The target is a bacterial restriction system protein containing an Mrr-like N-terminal domain.

Target sequence: MKKTDLPDLVIEALRHLGGQDEIVPIARYIWERYEAQLKASGDLYYTWQYDIRWAAQKLQDSGTLLKTRRGARSIWKLT

Starting nanobody, numbered sequentially along the chain: QVQLQESGGGLVQAGGSLRLSCTTSGRTDSLDAVSWFRQAPGEEREFVGAIFLDDGITYYADSVKGRFTISRDNAKNTFYLQMNSLKTEDTAVYYCAASESDIIPEEKKHKYWGQGTQVTVSS

Backbone model:
């Protein structure tokens, strides 16, 4: 698995979670389903939790995702 | 709206350790991350590492990975940079900064900055 696979995983997670959620539930979904692949991915195993933030920004730049807030918490929403 | 103040800089021998503190005050509920940057004389400001406030994950520049650790004390609104195995190339002014963006290590994403604290590593 590479960093560039993460945008599709963020989309998959958000679809499962009903179209929007906070970052921790999204990361939990990805970990629960892709743990073995992440563990086998070298440096990505140590950086993927930051790299999904990069993925969300790429999706926002393309119009696929909107970053919003609920109080102090970040919300990522599929457009 | 957010004030940041670094402390804990000083002179240390190579191989030694030092802990920097960043005290935050003001409206902190809009922040996504607190980061450390450093600047050596004649060089551009360099990203060192960050901690995300939503989930507490940390992210480090390759040059300090394994040697530096960022942590948070929520009760005191204080963030720490623990620096171990210091090298002379770690000599710099260290800044804490705060971002309302989750995209780092970009300096321009940091709206609030401390004054800096000098770290000098002697051989």
């Amino acid at each position: 698995m590479k960093k560039t696979d993460l945008p599709d995983l963020v989309i998959e997670a958000l679809r499962h979670l009903g179209g929007q959620d906070e970052i921790v539930p999204i990361a939990r979904y990805i970990w629960e389903r892709y743990e073995a692949q992440l563990k086998a991915s070298g440096d990505l195993y140590y950086t993927w939790q930051y790299d999904i933030r990069w993925a969300a920004q790429k999706l926002q730049d393309s119009g696929t995702l909107l970053k919003t807030r609920r109080g102090a918490r970040s919300i990522w929403k599929l457009t | 709206q957010v004030q940041l103040q670094e402390s804990g800089g000083g002179l240390v021998q190579a191989g030694g350790s030092l802990r920097l503190s960043c005290t935050t005050s003001g409206r902190t509920d809009s922040l996504d991350a607190v980061s450390w940057f450093r600047q050596a004389p004649g060089e551009e400001r360099e990203f060192v590492g960050a901690i995300f406030l939503d989930d507490g994950i940390t992210y480090y520049a390759d040059s300090v990975k394994g040697r530096f650790t960022i942590s948070r004390d929520n009760a005191k609104n204080t963030f720490y940079l623990q620096m171990n195995s210091l090298k002379t190339e770690d000599t710099a002014v260290y800044y804490c900064a705060a971002s309302e963006s989750d995209i780092i290590p970009e300096e321009k994403k940091h709206k609030y900055w401390g004054q800096g604290t000098q770290v000098t590593v002697s051989s």

All structures and outcomes here are model predictions, and none has been measured in an experiment.

## Mutant 1: Asp29→Tyr

Asp29, in the binder's CDR1, just brushes target Arg69, Gly71 and Ala72. With tyrosine there, computed binding goes down sharply, so the starting design remains the parent sequence. The mutant has no reliable pose; perhaps the ring is too bulky, or the negative charge near Arg69 is missed.

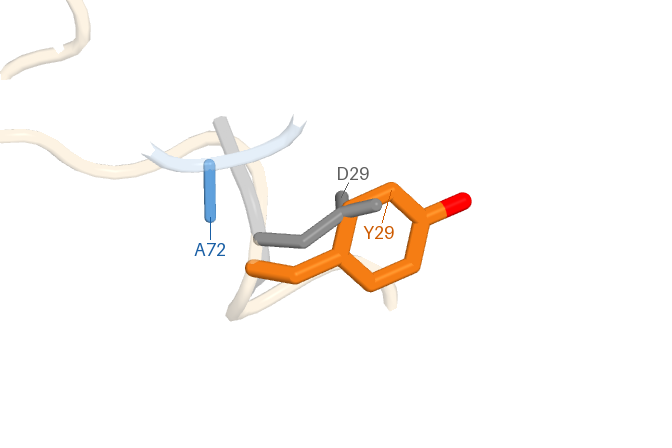
Asp29→Tyr overlaid on the parent's pose near target Ala72, with the old side chain gray, the new one orange and target residues blue. Throughout, dashed lines are the polar contacts of just the one model drawn; a bond that most other predictions lack is treated as absent in the text.

## Mutant 2: Ile103→Asp

In CDR3, Ile103 rests against target Gln57. Aspartate is predicted to be harmful and is not kept. The binding mode becomes uncertain, possibly because a short, charged side chain loses the packing and is costly to shield from water.

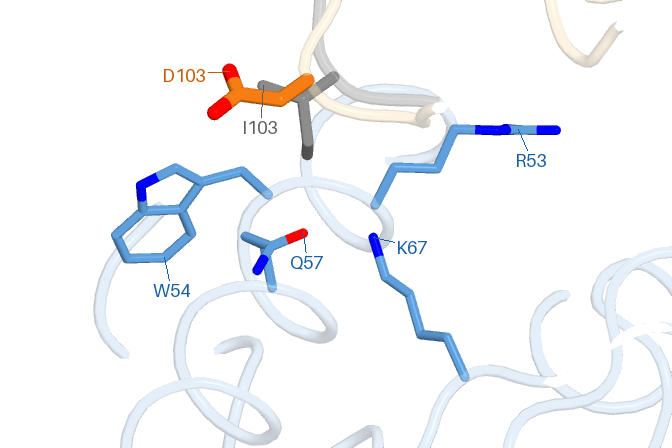
Ile103→Asp among target Arg53, Trp54, Gln57 and Lys67.

## Mutant 3: Ile103→Gln

The same isoleucine against target Gln57 now becomes glutamine. Computed binding goes up substantially, and this mutant becomes the parent sequence. Gln103 still lies against Gln57, so the contacts alone do not explain the gain. A long, neutral amide may suit this polar stretch of helix better than either a hydrocarbon or a short acid.

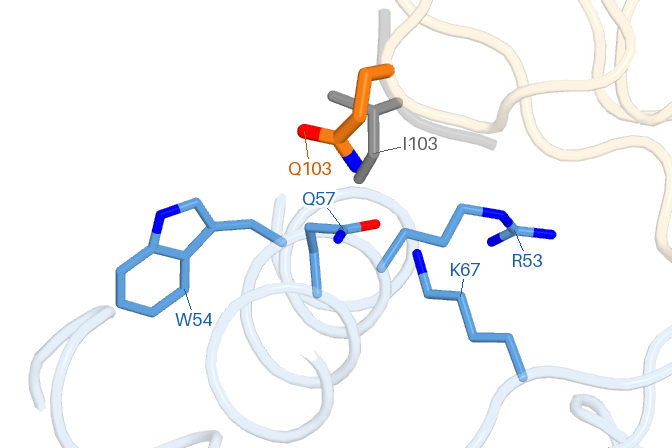
Ile103→Gln with target Arg53, Trp54, Gln57 and Lys67.

## Mutant 4: Tyr59→Gln

Tyr59 of CDR2 leans on target Tyr50. Glutamine is predicted to be harmless, but offers no advantage and is not adopted. Gln59 still meets Tyr50, suggesting that the ring is dispensable. Binder Ile104 loses its packing there, while Asp54 settles against target Ile23 and Ser74, and binder Ile57 against target Arg53.

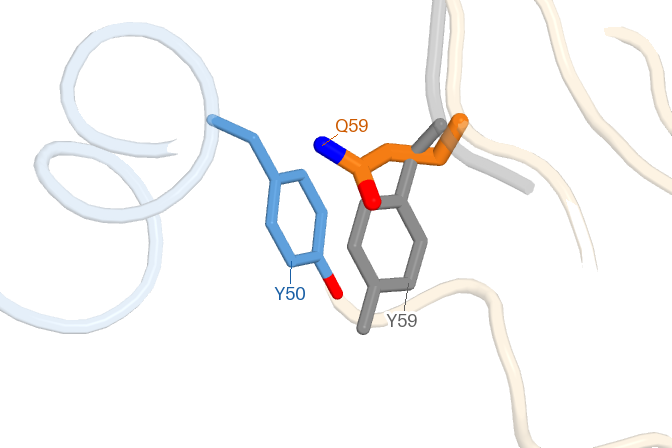
Tyr59→Gln beside target Tyr50.

## Mutant 5: Gln103→Ser

Serine replaces the binder glutamine that contacts target Gln57. Computed binding drops steeply, and Gln103 stays. No dependable pose emerges, but polarity alone seems insufficient: serine, like aspartate, is probably too short to cover this patch.

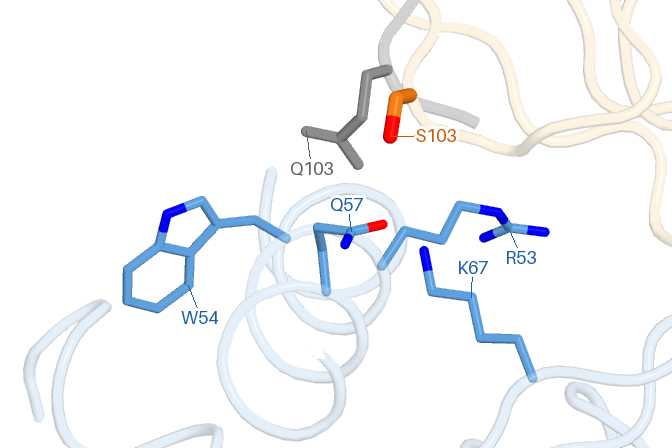
Gln103→Ser near target Arg53, Trp54, Gln57 and Lys67.

## Mutant 6: Tyr59→Leu

Binder Tyr59, on target Tyr50, is changed to leucine. Computed binding holds about level, and the parent sequence stands. Leu59 maintains the Tyr50 contact, which may be all this position needs. Binder Ile104 again loses packing, while Asp54 and Ile57 gain it on target Ile23 and Arg53 respectively, and binder Gln103 hydrogen-bonds to the Arg53 backbone.

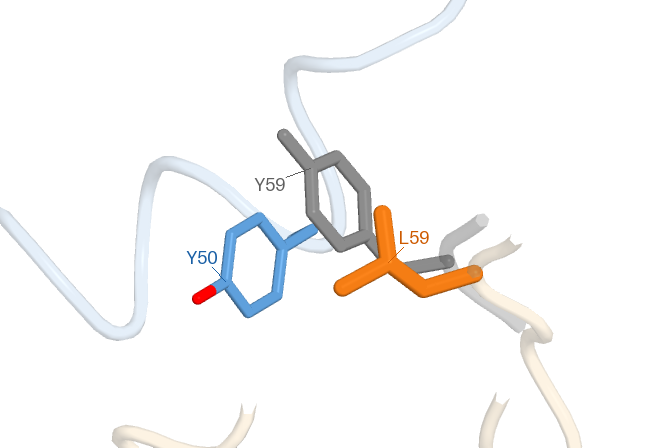
Tyr59→Leu next to target Tyr50.

## Mutant 7: Ile57→Arg

Ile57 in CDR2 sits against the target helix at Gln49 and Tyr50. Arginine is predicted to be very harmful and is discarded. The complex has no well-defined arrangement, plausibly because a long, positive side chain is unwelcome near target Arg53.

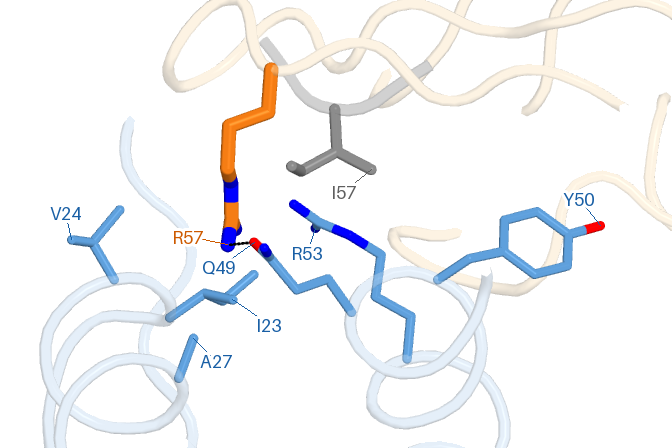
Ile57→Arg with target residues including Ile23, Gln49, Tyr50 and Arg53.

## Mutant 8: Ile104→Tyr

Ile104 contacts target Tyr50 from CDR3. Replacing it with tyrosine sends computed binding far down, so isoleucine remains. Yet Tyr104 packs against target Tyr50 and Trp54 and hydrogen-bonds to Lys3. These added contacts do not account for the loss; accommodating the large ring may strain the rest of the fit.

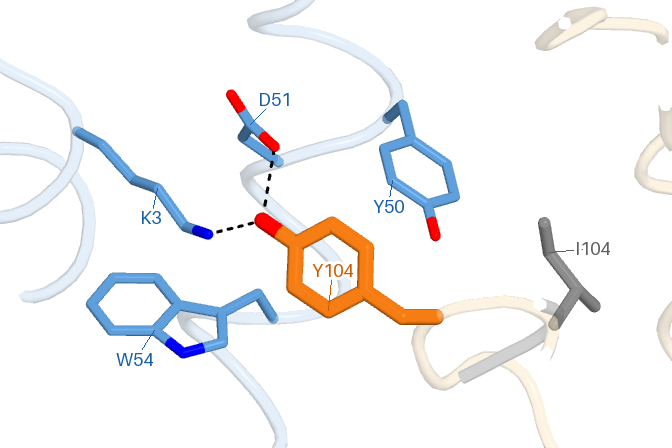
Ile104→Tyr, with the parent overlaid on the new pose, near target Lys3, Tyr50, Asp51 and Trp54.

## Mutant 9: Thr58→Leu

Thr58 in CDR2 makes no consistent contact with the target. Leucine is predicted to be harmful and is left out. It makes no steady contact either, though binder Asp29 loses its packing on target Ala72. The effect is presumably indirect, perhaps through the positioning of neighbouring Ile57 and Tyr59.

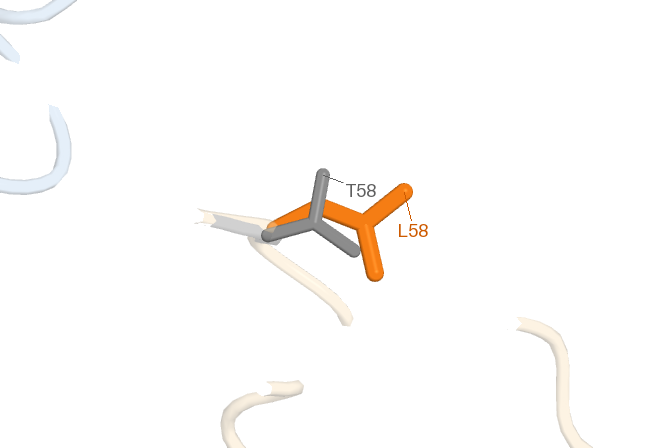
Thr58→Leu, with no target residue close enough to draw.

## Mutant 10: Leu31→Ile

Leu31 of CDR1 only grazes target Arg69. Isoleucine leaves computed binding essentially unchanged and is not carried forward. Its contact is equally faint, so the target probably senses little difference between the two isomers.

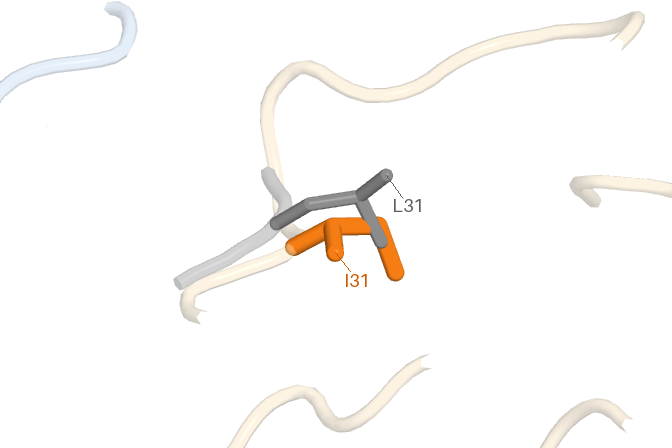
Leu31→Ile, with no target residue within drawing range.

## Mutant 11: Tyr59→Asp

Aspartate takes the place of binder Tyr59 against target Tyr50. The predicted harm is large, and tyrosine stays. The mutant cannot be placed reliably. Since glutamine and leucine are tolerated, the likely trouble is aspartate's charge or short reach.

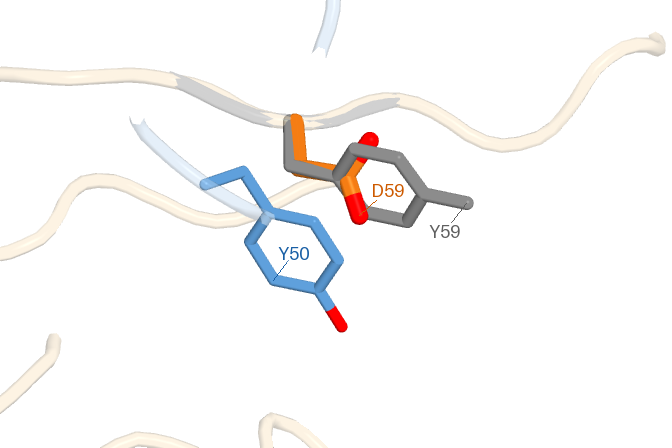
Tyr59→Asp overlaid on the parent's pose beside target Tyr50.

## Mutant 12: Asp55→Gln

Asp55 in CDR2 forms a salt bridge with target Arg53. With glutamine, computed binding goes down markedly, and the replacement is rejected. No convincing pose remains. A neutral amide cannot reproduce the charge pairing, which probably anchors this loop.

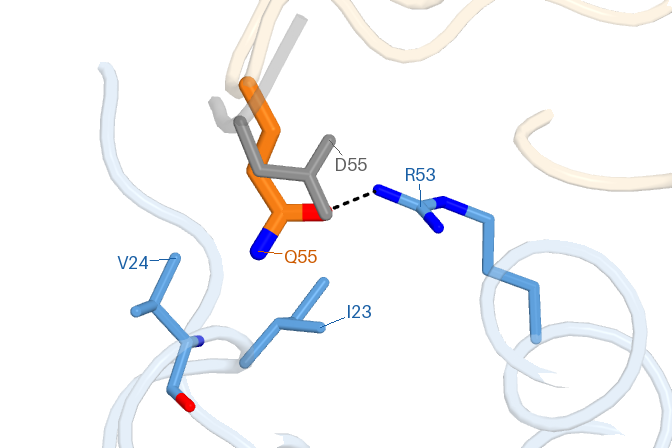
Asp55→Gln with target Ile23, Val24 and Arg53.

## Mutant 13: Ile57→Leu

Binder Ile57, against target Gln49 and Tyr50, becomes leucine. The replacement is predicted to be harmless, and the parent sequence is unchanged. Leu57 keeps both contacts, consistent with its similar size and hydrophobicity. Binder Gln103 gains a hydrogen bond to the target's Arg53 backbone and binder Pro105 packs against Tyr50, while the contact of binder Asp29 with target Ala72 is lost.

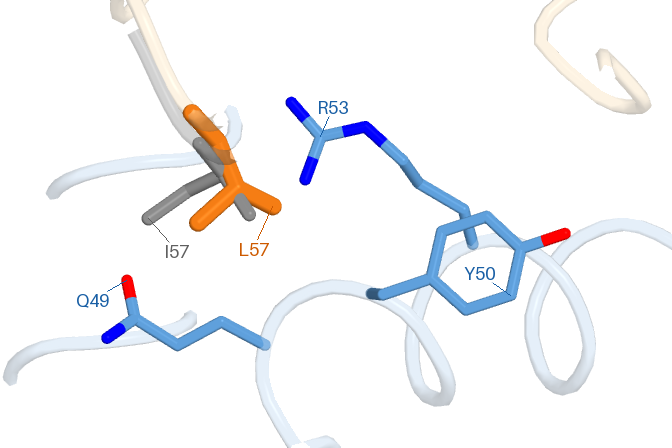
Ile57→Leu beside target Gln49, Tyr50 and Arg53.

## Mutant 14: Asp32→Arg

Asp32 of CDR1 makes a salt bridge to target Arg69 and a hydrogen bond to Ser74. Reversing its charge is predicted to be severely harmful, so aspartate is retained. The pose becomes uncertain, most likely because attraction to Arg69 turns into repulsion.

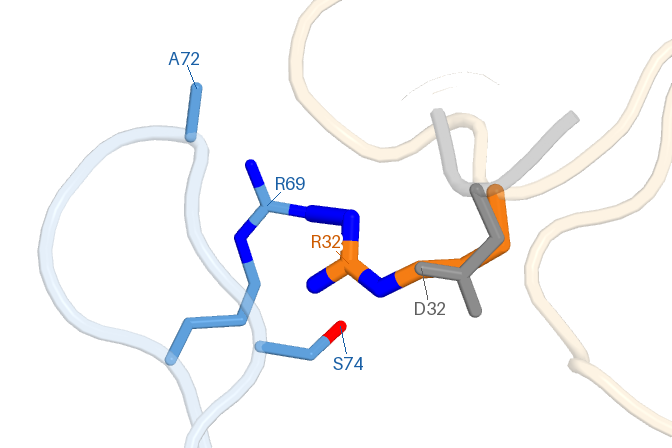
Asp32→Arg near target Arg69, Ala72 and Ser74.

## Mutant 15: Pro105→Tyr

Pro105 in CDR3 lightly touches target Tyr50. Computed binding falls a long way with tyrosine, and proline stays. Without a trustworthy pose the cause is unclear: proline may hold the loop in shape, or the larger ring may not fit.

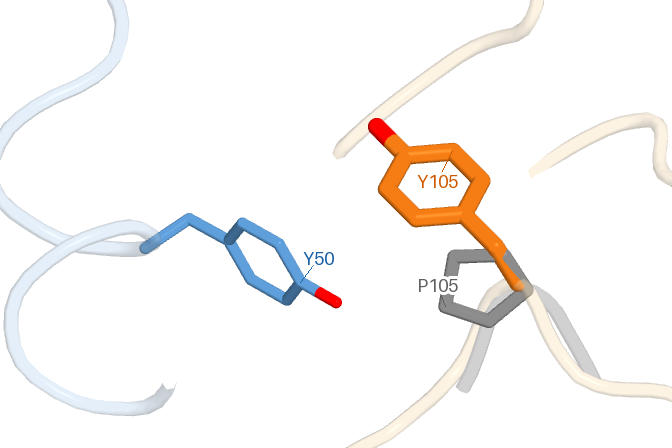
Pro105→Tyr next to target Tyr50.

## Mutant 16: Asp54→Glu

Asp54 in CDR2 hydrogen-bonds to both the backbone and side chain of target Ser74. Glutamate is predicted to be helpful and joins Gln103 in the parent sequence. Glu54 keeps both bonds and packs against target Arg73 and Ser74. Its extra methylene probably improves the fit enough to outweigh the nearby like charge of target Glu22.

Elsewhere, binder Tyr59 reaches target Thr47, binder Pro105 settles on target Tyr50, and binder Gln103 bonds to the target's Arg53 backbone. In CDR1, Asp29 and Asp32 give up their contacts with target Ala72 and Ser74 respectively.

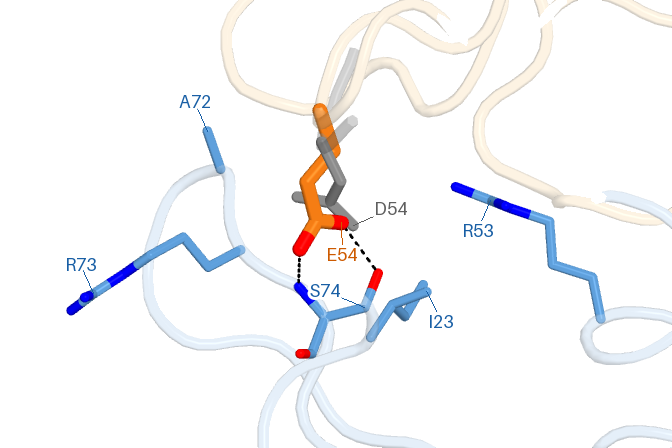
Asp54→Glu among target Ile23, Arg53, Ala72, Arg73 and Ser74.

## Mutant 17: Ile57→Leu

With Glu54 in place, binder Ile57 rests on target Gln49, and leucine is tried again. This time computed binding goes down sharply, so isoleucine is kept. Leu57 contacts target Gln49 and Tyr50, while binder Tyr59 leaves target Thr47. That hardly explains so large a loss, but Glu54 may seat CDR2 in a way that is less tolerant of different branching.

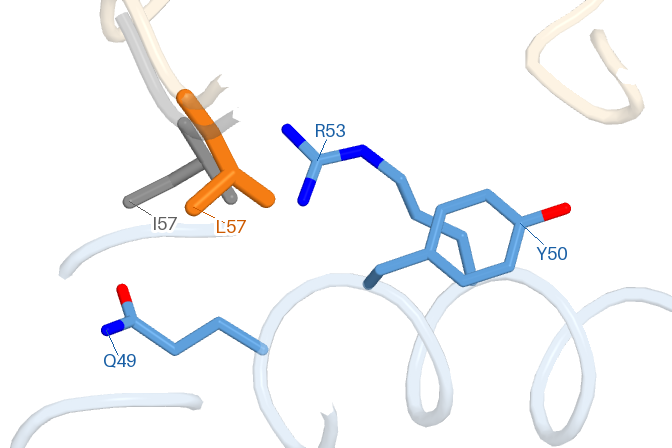
Ile57→Leu with target Gln49, Tyr50 and Arg53.

## Mutant 18: Ile104→Val

Valine trims one carbon from binder Ile104, which lies against target Tyr50. Computed binding goes up, and the replacement is kept. Val104 only skims Tyr50, while binder Ile57 gains packing on target Tyr50 and Arg53. A smaller residue may let CDR2 sit closer, which would also fit the loss with tyrosine.

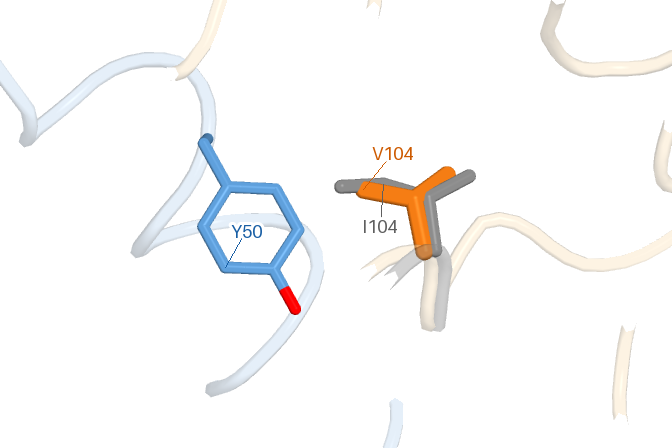
Ile104→Val beside target Tyr50.

## The best-ranked design

Asp54→Glu/Ile103→Gln/Ile104→Val leads the series, with a confidently predicted interface and computed binding far above that of the start.

Final sequence: QVQLQESGGGLVQAGGSLRLSCTTSGRTDSLDAVSWFRQAPGEEREFVGAIFLEDGITYYADSVKGRFTISRDNAKNTFYLQMNSLKTEDTAVYYCAASESDQVPEEKKHKYWGQGTQVTVSS

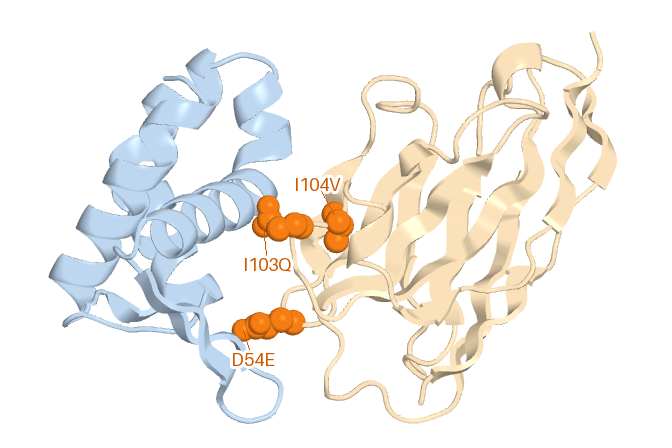
The final complex, with the target pale blue, the binder pale orange and the side chains of Asp54→Glu/Ile103→Gln/Ile104→Val as orange spheres.

## What this target wants from a binder

The predictions favor acids facing the target's basic residues: binder Asp32, Asp55 and Asp102 pair with target Arg69, Arg53 and Lys67 respectively. Framework Lys65 adds a salt bridge to target Asp43, though neither it nor Asp102 is varied here. Along the target's Arg69 to Ser74 segment, the preference is for aspartate over tyrosine at binder position 29 and glutamate over aspartate at 54.

Target Tyr50 is the centre of the packing, surrounded by binder Phe52, Ile57, Tyr59 and Pro105. Isoleucine is the safer choice at 57, while 59 accepts tyrosine, leucine or glutamine, at least alongside Asp54. In CDR3, the predictions favor a long, neutral, polar glutamine at 103 and a compact valine at 104.

They disfavor arginine at 32 or 57, loss of the charge at 55, aspartate at 59, short polar residues at 103, tyrosine at 104 or 105, and leucine at 58. As leucine at 57 shows, a replacement predicted to be harmless needs checking again once a nearby residue changes.